Client: The target is a winged helix DNA-binding domain-containing protein from Microbacterium.

Target sequence: MNGTTWLSGANADSPRVSPVHRVRLAPAAARLWRVVAPDGRVIGHLQALGDGPSVRWVAKRFHVASRAFRELGEFWSADDAVQSLLFAR

Starting minibinder: SRRLERSYNRFWWALDRARARNRRSPPPRTLERLGRKSYALAMLLVDGRANRRTIASFERISDRFVRAVEAQ

Predicted structure:
């Protein structure tokens, strides 16, 4: 992949999440968003699998002990996926 | 330790800055090379496909990318 793919920030339409969660979704890749806390820290990721009415949302969080991002689950709504990141241990 | 998490957060801060500053023109060659490599390594981290060597490379290369963005 030559050129500016990493620079363009091209991204699918962001899903809506409740403002109650106090996060923003920032583009990472075409179907991947960072979930960003008010202090600017990335608390996890949201990934879209598929499209249309059957789309599922995957929440991933960084696990310090394993030094890896781990999947918390697949959800039918982006809001539930974000909620899982906020209440994960 | 939290070193990888800190590098990851600093990488995205730098990437967002690079995206904003180079929207209309290509970045300097060094910045392009460091950014492209750092981004590819970051995607391996997110996909759960990073081994110890990948993590070490990300930490090293993303630091250089961050410094290059700060120097721009």
């Amino acid at each position: 992949m030559n050129g500016t793919t990493w620079l363009s920030g091209a991204n699918a339409d962001s899903p809506r999440v409740s403002p109650v969660h106090r996060v923003r979704l920032a583009p990472a890749a075409a179907r991947l968003w960072r979930v960003v806390a008010p202090d600017g820290r990335v608390i996890g990721h949201l990934q879209a699998l598929g499209d249309g009415p059957s789309v599922r949302w995957v929440a991933k969080r960084f696990h310090v002990a394993s030094r890896a991002f781990r999947e918390l689950g697949e959800f039918w709504s982006a809001d539930d996926a974000v909620q899982s990141l906020l209440f994960a241990r | 330790s939290r070193r990888l998490e800190r590098s990851y957060n600093r990488f995205w801060w730098a990437l967002d800055r690079a995206r904003a500053r180079n929207r209309r023109s290509p970045p300097p060659r060094t910045l392009e090379r460091l950014g492209r490599k750092s981004y590819a390594l970051a995607m391996l981290l997110v996909d759960g496909r990073a081994n110890r060597r990948t993590i070490a490379s990300f930490e090293r290369i993303s630091d250089r990318f961050v410094r290059a963005v700060e120097a721009q």

Consultant: Every structure and effect on binding discussed here comes from computation, not experiment.

Client: The binder's W12, in helix 1, lies against the target's A28 and R34. Should W12→I be avoided?

Consultant: Yes, predicted binding drops sharply, and the binder no longer has a reliable placement. The broad indole ring probably covers these residues in a way that a small branched side chain cannot.

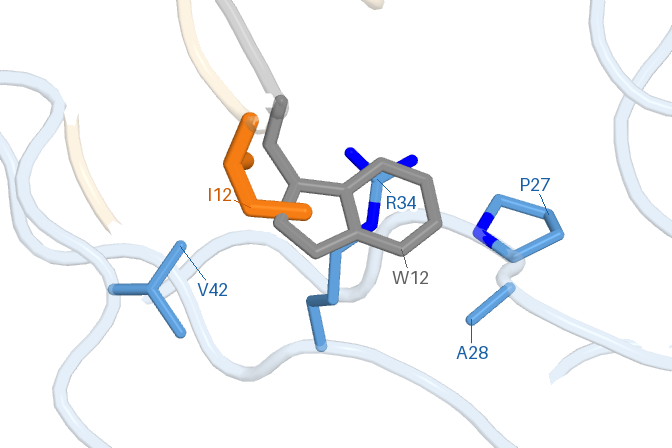
W12→I beside the target's P27, A28, R34 and V42, with the old side chain gray, the new one orange and target residues blue. These views use one predicted model apiece and draw its polar contacts as dashes; a bond that most other predictions lack is treated as absent in the text.

Client: In helix 2, V46 touches the target's L32 and H45, and its backbone hydrogen-bonds to K60. Is the V46→Y variant worse at binding than the parent sequence?

Consultant: No, it is predicted to be far better, and becomes the parent sequence. Tyrosine keeps those contacts, lies against the target's Q47 and K60, and hydrogen-bonds to Q47. It seems to fill space valine leaves empty while offering a polar tip to a polar neighbor.

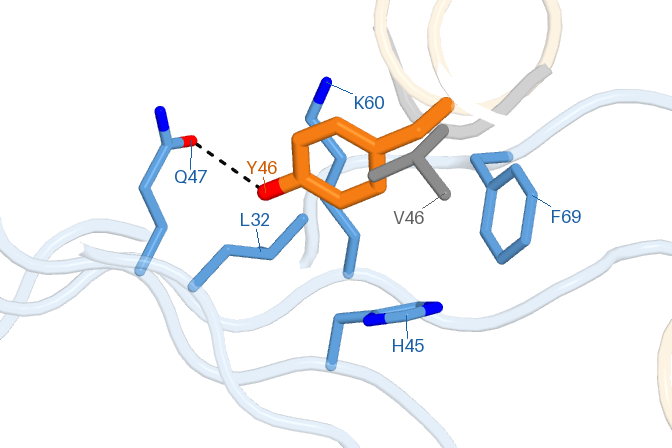
V46→Y with the target's L32, H45, Q47 and K60.

Client: Would Y46→W, replacing that Q47-bonded tyrosine, leave the binder binding any differently?

Consultant: Yes, much more weakly in the prediction. Tryptophan touches the same target residues plus F69, but loses the hydrogen bond to Q47. Extra ring surface apparently cannot compensate.

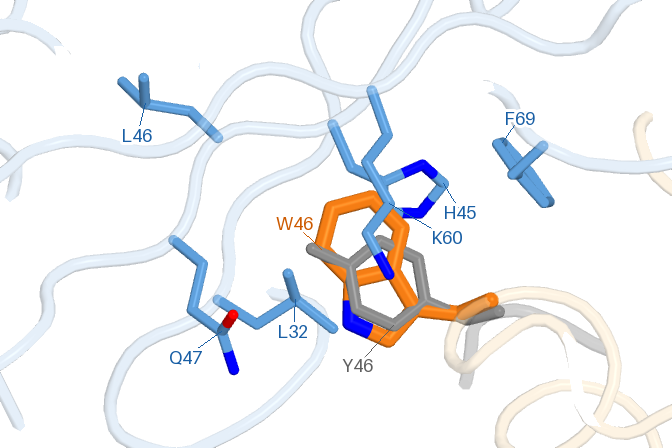
Y46→W with the target's L32, H45, Q47, K60 and F69.

Client: The binder's M43, also in helix 2, rests against the target's L32. Should M43→V be avoided?

Consultant: Yes, computed binding falls steeply. Valine makes no lasting contact with the target, so it is probably too short to reach the leucine.

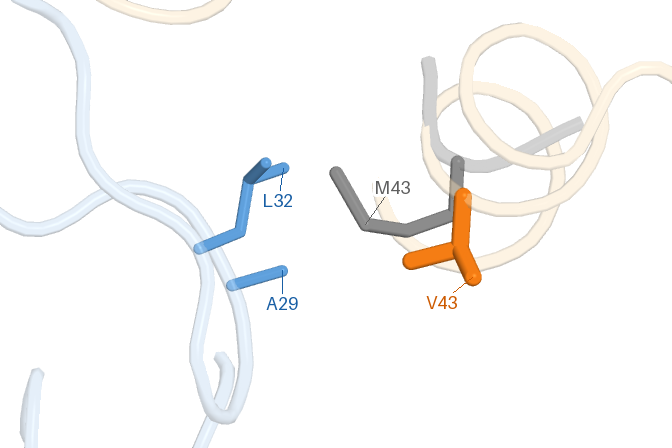
M43→V near the target's A29 and L32.

Client: Y46 meets the target's L32, H45, Q47 and K60. Is the Y46→F variant worse than the parent sequence?

Consultant: Yes, it is predicted to be far worse. The ring still meets L32, H45 and K60 and picks up the target's F69, but all contact with Q47 goes. Since only the hydroxyl is removed, this points to its hydrogen bond as a major part of tyrosine's advantage.

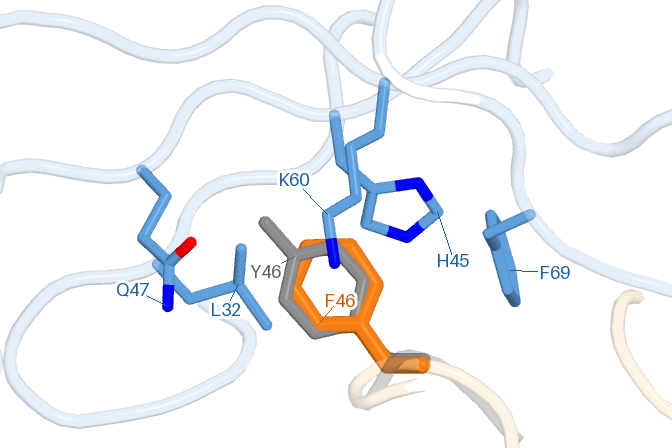
Y46→F with the target's L32, H45, Q47, K60 and F69.

Client: The binder's R19, in helix 1, hydrogen-bonds to the target backbone at W6, P27 and A28 and touches L7, S8 and G9, though it sits near the like-charged R34. E32, in helix 2, only grazes the target's W6. Would R19→I with E32→Y make a difference?

Consultant: Yes, modelled binding is much weaker, and the binder shifts position. I19 touches the target's W6 and L7, and Y32 its T4 and W6, but the arginine's hydrogen bonds are gone. Their loss plausibly outweighs any relief of charge repulsion, although neither change is seen alone.

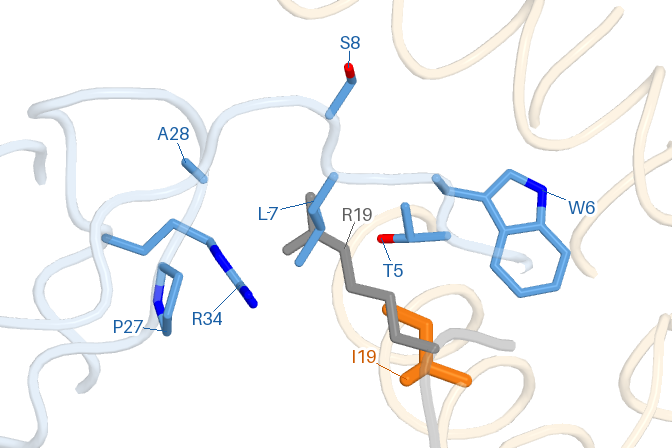
R19→I with the target's W6, L7, S8, P27, A28 and R34.

Client: S1, at the binder's tip, just brushes the target's V64. Should S1→I be avoided?

Consultant: Yes, expected binding drops a long way. Isoleucine makes fuller contact with V64, while elsewhere the binder's F65 gains the target's W6 and N22 loses L7. These contacts don't explain so large a drop.

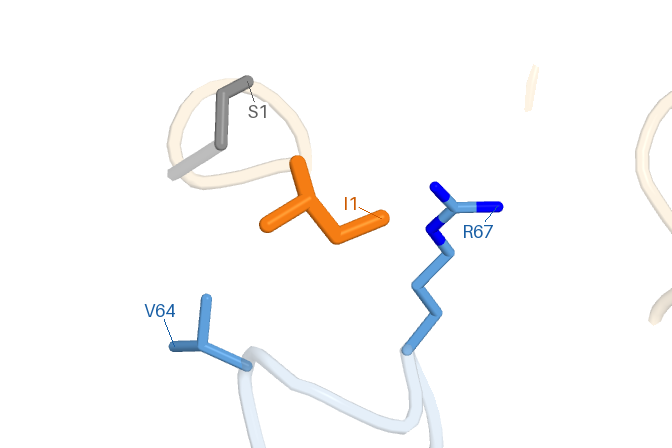
S1→I near the target's V64 and R67.

Client: In helix 2, E32 skims the target's W6 and L45 touches its F69. Is the variant with E32→S and L45→F worse than the parent sequence?

Consultant: No, it is predicted to be about equivalent, and the parent sequence stays. S32 still skims W6 and F45 still touches F69. Both positions look tolerant of these changes, unless their effects cancel.

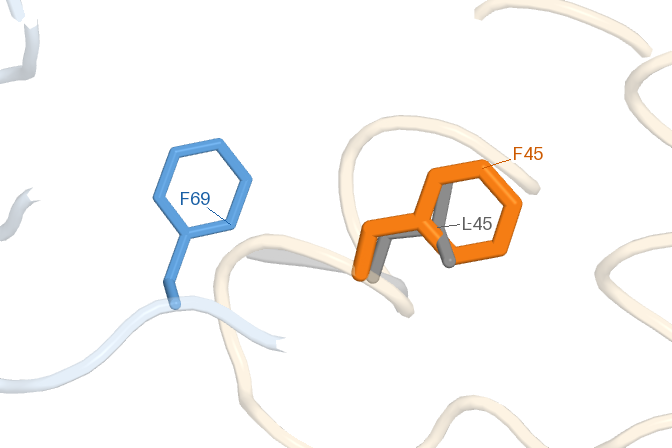
L45→F beside the target's F69.

Client: The binder's N22, in helix 1, lies against the target's L7. Would N22→W alter binding?

Consultant: Yes, it is computed to be weaker. Tryptophan hardly meets L7, even as the binder's E32 and F65 gain contact with the target's W6. The bulky ring may simply fit this spot less well.

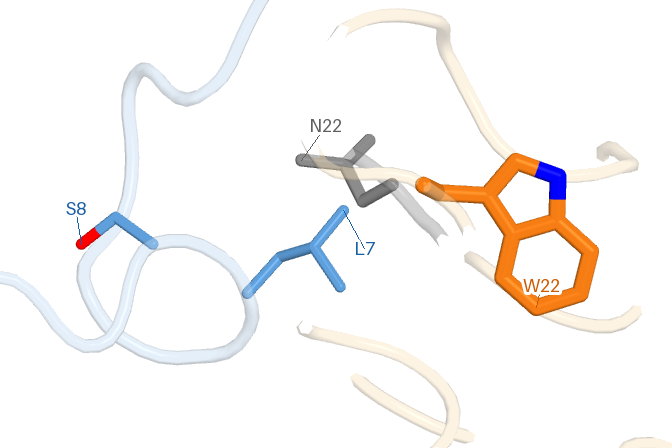
N22→W near the target's L7 and S8.

Client: P27, in a binder loop, touches the target's L7, while S57, in helix 3, has no consistent target contact. Should P27→L with S57→A be avoided?

Consultant: No, the pair boosts predicted binding, and both changes enter the parent sequence. L27 keeps the L7 contact and A57 stays off the target. Leucine may fit its neighbor better, or alanine may stabilize its helix, but the credit cannot be assigned to either.

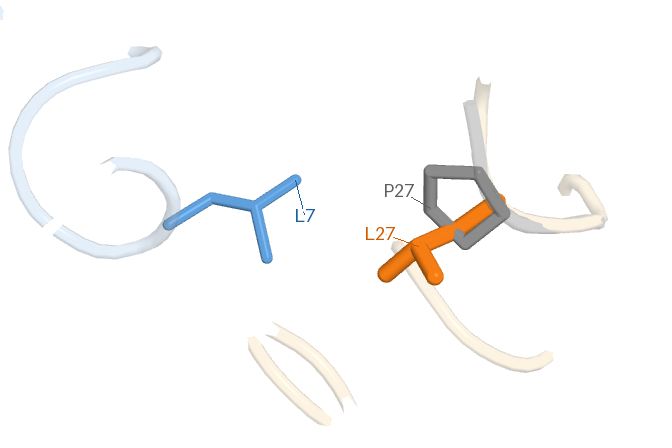
P27→L beside the target's L7.

Client: R36, in helix 2, lies against the target's W6. Is the R36→P variant worse than the parent sequence?

Consultant: Yes, far worse in the model. Proline still touches W6, and a few contacts appear elsewhere, but the binder's N9 loses its hydrogen bond to the target's V42 backbone. Proline lacks the backbone NH that a helix relies on, so it may distort the binding face.

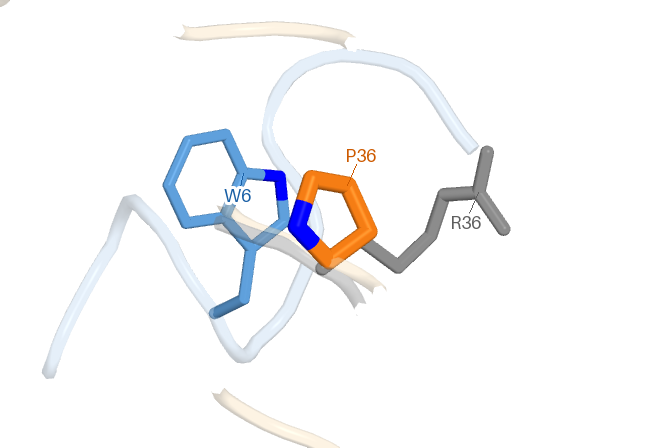
R36→P beside the target's W6.

Client: In helix 1, N9 makes that bond to V42, and N22 touches the target's L7. Would N9→M with N22→M bind any differently?

Consultant: Yes, much more weakly, by prediction. M22 keeps the L7 contact, but M9 only grazes V42, and the binder's Y39 loses its hydrogen bond to the target's A28 backbone. The missing polar group at position 9 is a likely cause, though the changes are not separated.

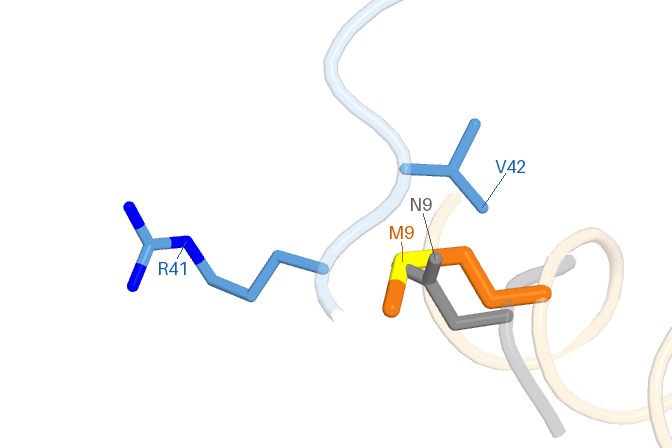
N9→M near the target's R41 and V42.

Client: The binder's L27 sits against the target's L7. Should L27→F be avoided?

Consultant: Yes, predicted binding falls heavily. Phenylalanine still touches L7, but the binder's N22 loses that residue and N9 loses its bond to the target's V42. The larger ring may nudge the binder out of its preferred seating.

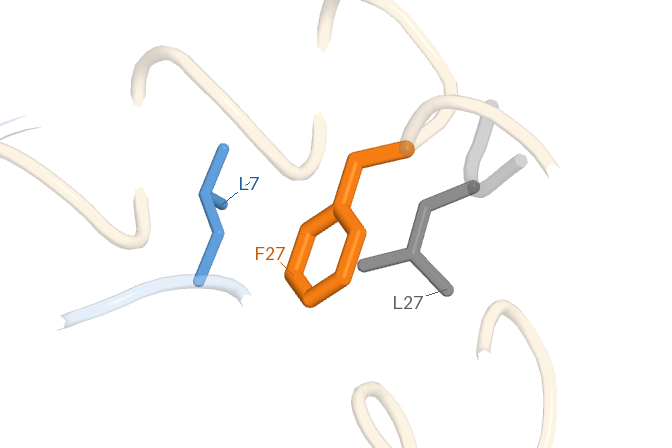
L27→F beside the target's L7.

Client: With L27 on the target's L7 and Y46 among its L32, H45, Q47 and K60, is the variant combining L27→S and Y46→M worse than the parent sequence?

Consultant: Yes, it is computed to be much worse. Serine scarcely reaches L7. Methionine keeps L32, H45 and the backbone bond to K60 but loses Q47, leaving much the contacts valine had. That fits the other results at position 46, though serine may share the blame.

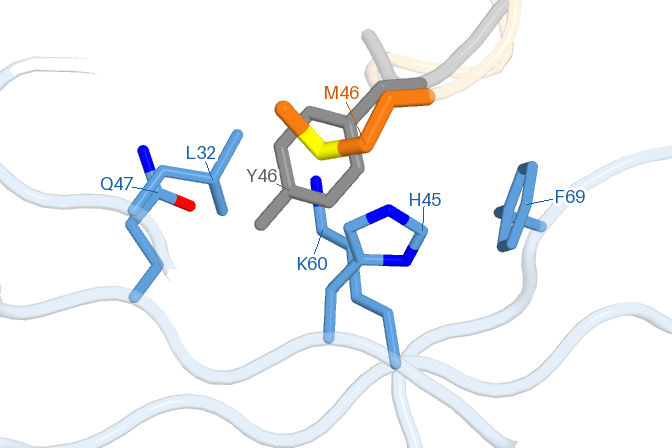
Y46→M with the target's L32, H45, Q47 and K60.

Client: L4, early in helix 1, touches the target's F62 and R67. Would L4→M change the binding?

Consultant: Yes, it is expected to be far weaker. Methionine keeps F62 but loses R67, and the binder's R2 leaves the target's V64. Leucine's branched shape seems to bridge this patch better than a flexible, unbranched chain.

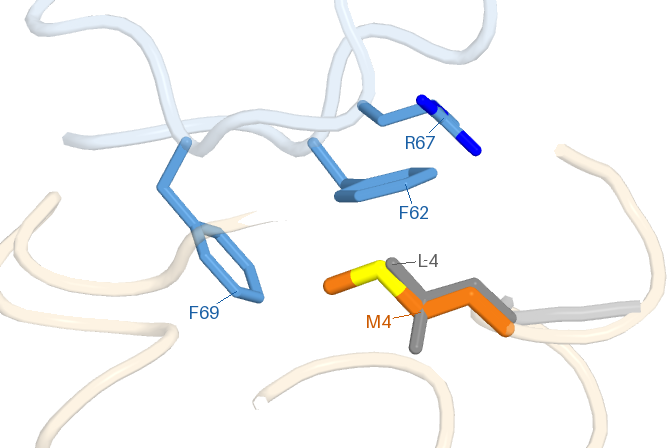
L4→M with the target's F62, R67 and F69.

Client: Y46 covers the target's L32 and H45 and hydrogen-bonds to Q47. Should Y46→D be avoided?

Consultant: Yes, predicted binding drops drastically, and no dependable arrangement of the complex emerges. Aspartate is probably too short to stand in for tyrosine, and would put a charge against the greasy L32. The nearby K60 does not appear to rescue it.

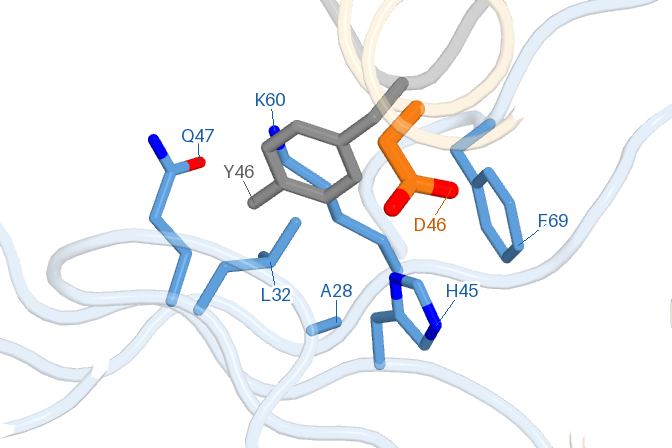
Y46→D with the target's L32, H45, Q47 and K60.

Client: The binder's N9 hydrogen-bonds to the target's V42 backbone. Is the N9→S variant worse than the parent sequence?

Consultant: No, it is predicted to be better, and becomes the parent sequence. Serine keeps the bond and also touches the target's R41. The binder's E5 now meets R41 and Y8 meets V42, although R2 comes near R41's like charge and Y39 loses its bond to the target's A28. A smaller polar residue may let helix 1 settle closer to this target loop.

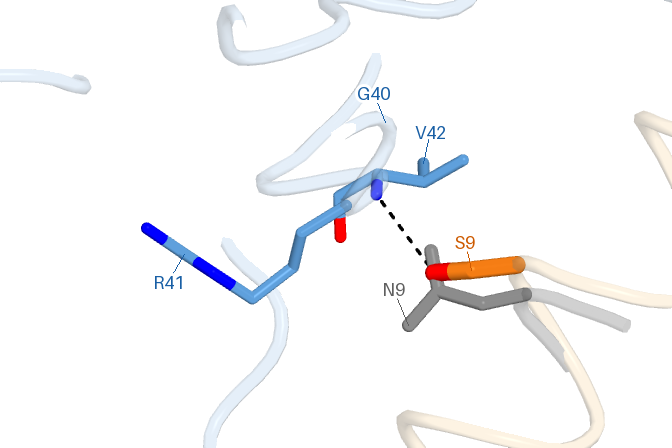
N9→S with the target's G40, R41 and V42.

Client: W12 now touches the target's A28, R34 and V42. Would W12→F leave the binder binding any differently?

Consultant: Yes, far more weakly in the model. Phenylalanine keeps A28 and R34 but loses V42, and the binder's E5 loses its salt bridge to the target's R41. Together with the isoleucine result, this suggests that the site needs the full breadth of tryptophan.

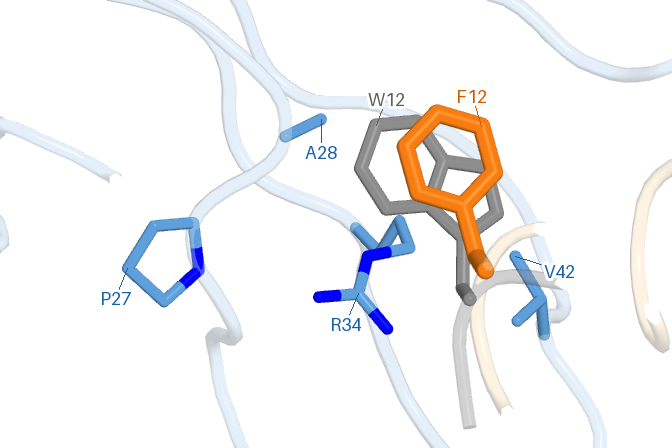
W12→F with the target's P27, A28, R34 and V42.

Client: Which design comes out best overall?

Consultant: The one carrying N9→S, P27→L, V46→Y and S57→A. It is predicted to bind far better than the starting design, with a confidently modelled interface.

Final sequence: SRRLERSYSRFWWALDRARARNRRSPLPRTLERLGRKSYALAMLLYDGRANRRTIAAFERISDRFVRAVEAQ

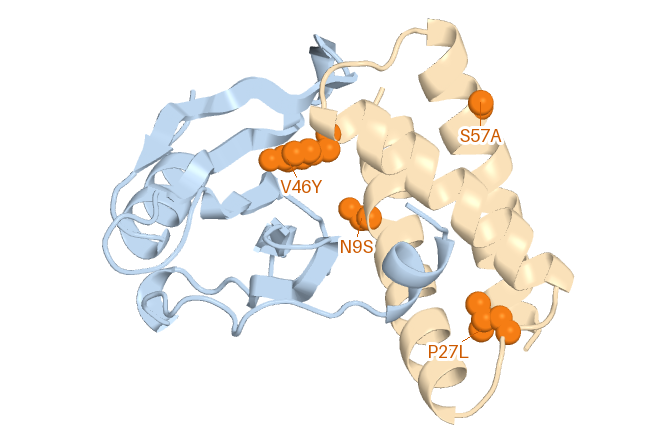
The whole final complex, with the target pale blue, the binder pale orange and side chains that differ from the start as orange spheres.

Client: What does this target want from a binder?

Consultant: The predictions favor tyrosine at binder position 46, its ring against the target's L32, H45 and K60 and its hydroxyl available to Q47. They favor tryptophan at 12 across the target's A28, R34 and V42, leucine at 4 bridging F62 and R67, and a long nonpolar side chain at 43 to reach L32. Position 9 does best with a small polar residue that bonds to the target's V42 backbone.

Around the target's W6 and L7, they favor keeping R19 with its hydrogen bonds to the backbone, and leucine at 27, though the evidence for R19 and the gain with L27 come from paired changes. The binder's Y8 also hydrogen-bonds to the target's H45, and E5 and D16 form salt bridges with R41 and R34, but none of these is varied.

The predictions argue against shrinking positions 12 or 43, removing the hydroxyl at 46, putting proline at 36 in helix 2, and adding hydrophobic bulk with isoleucine at 1, tryptophan at 22 or phenylalanine at 27.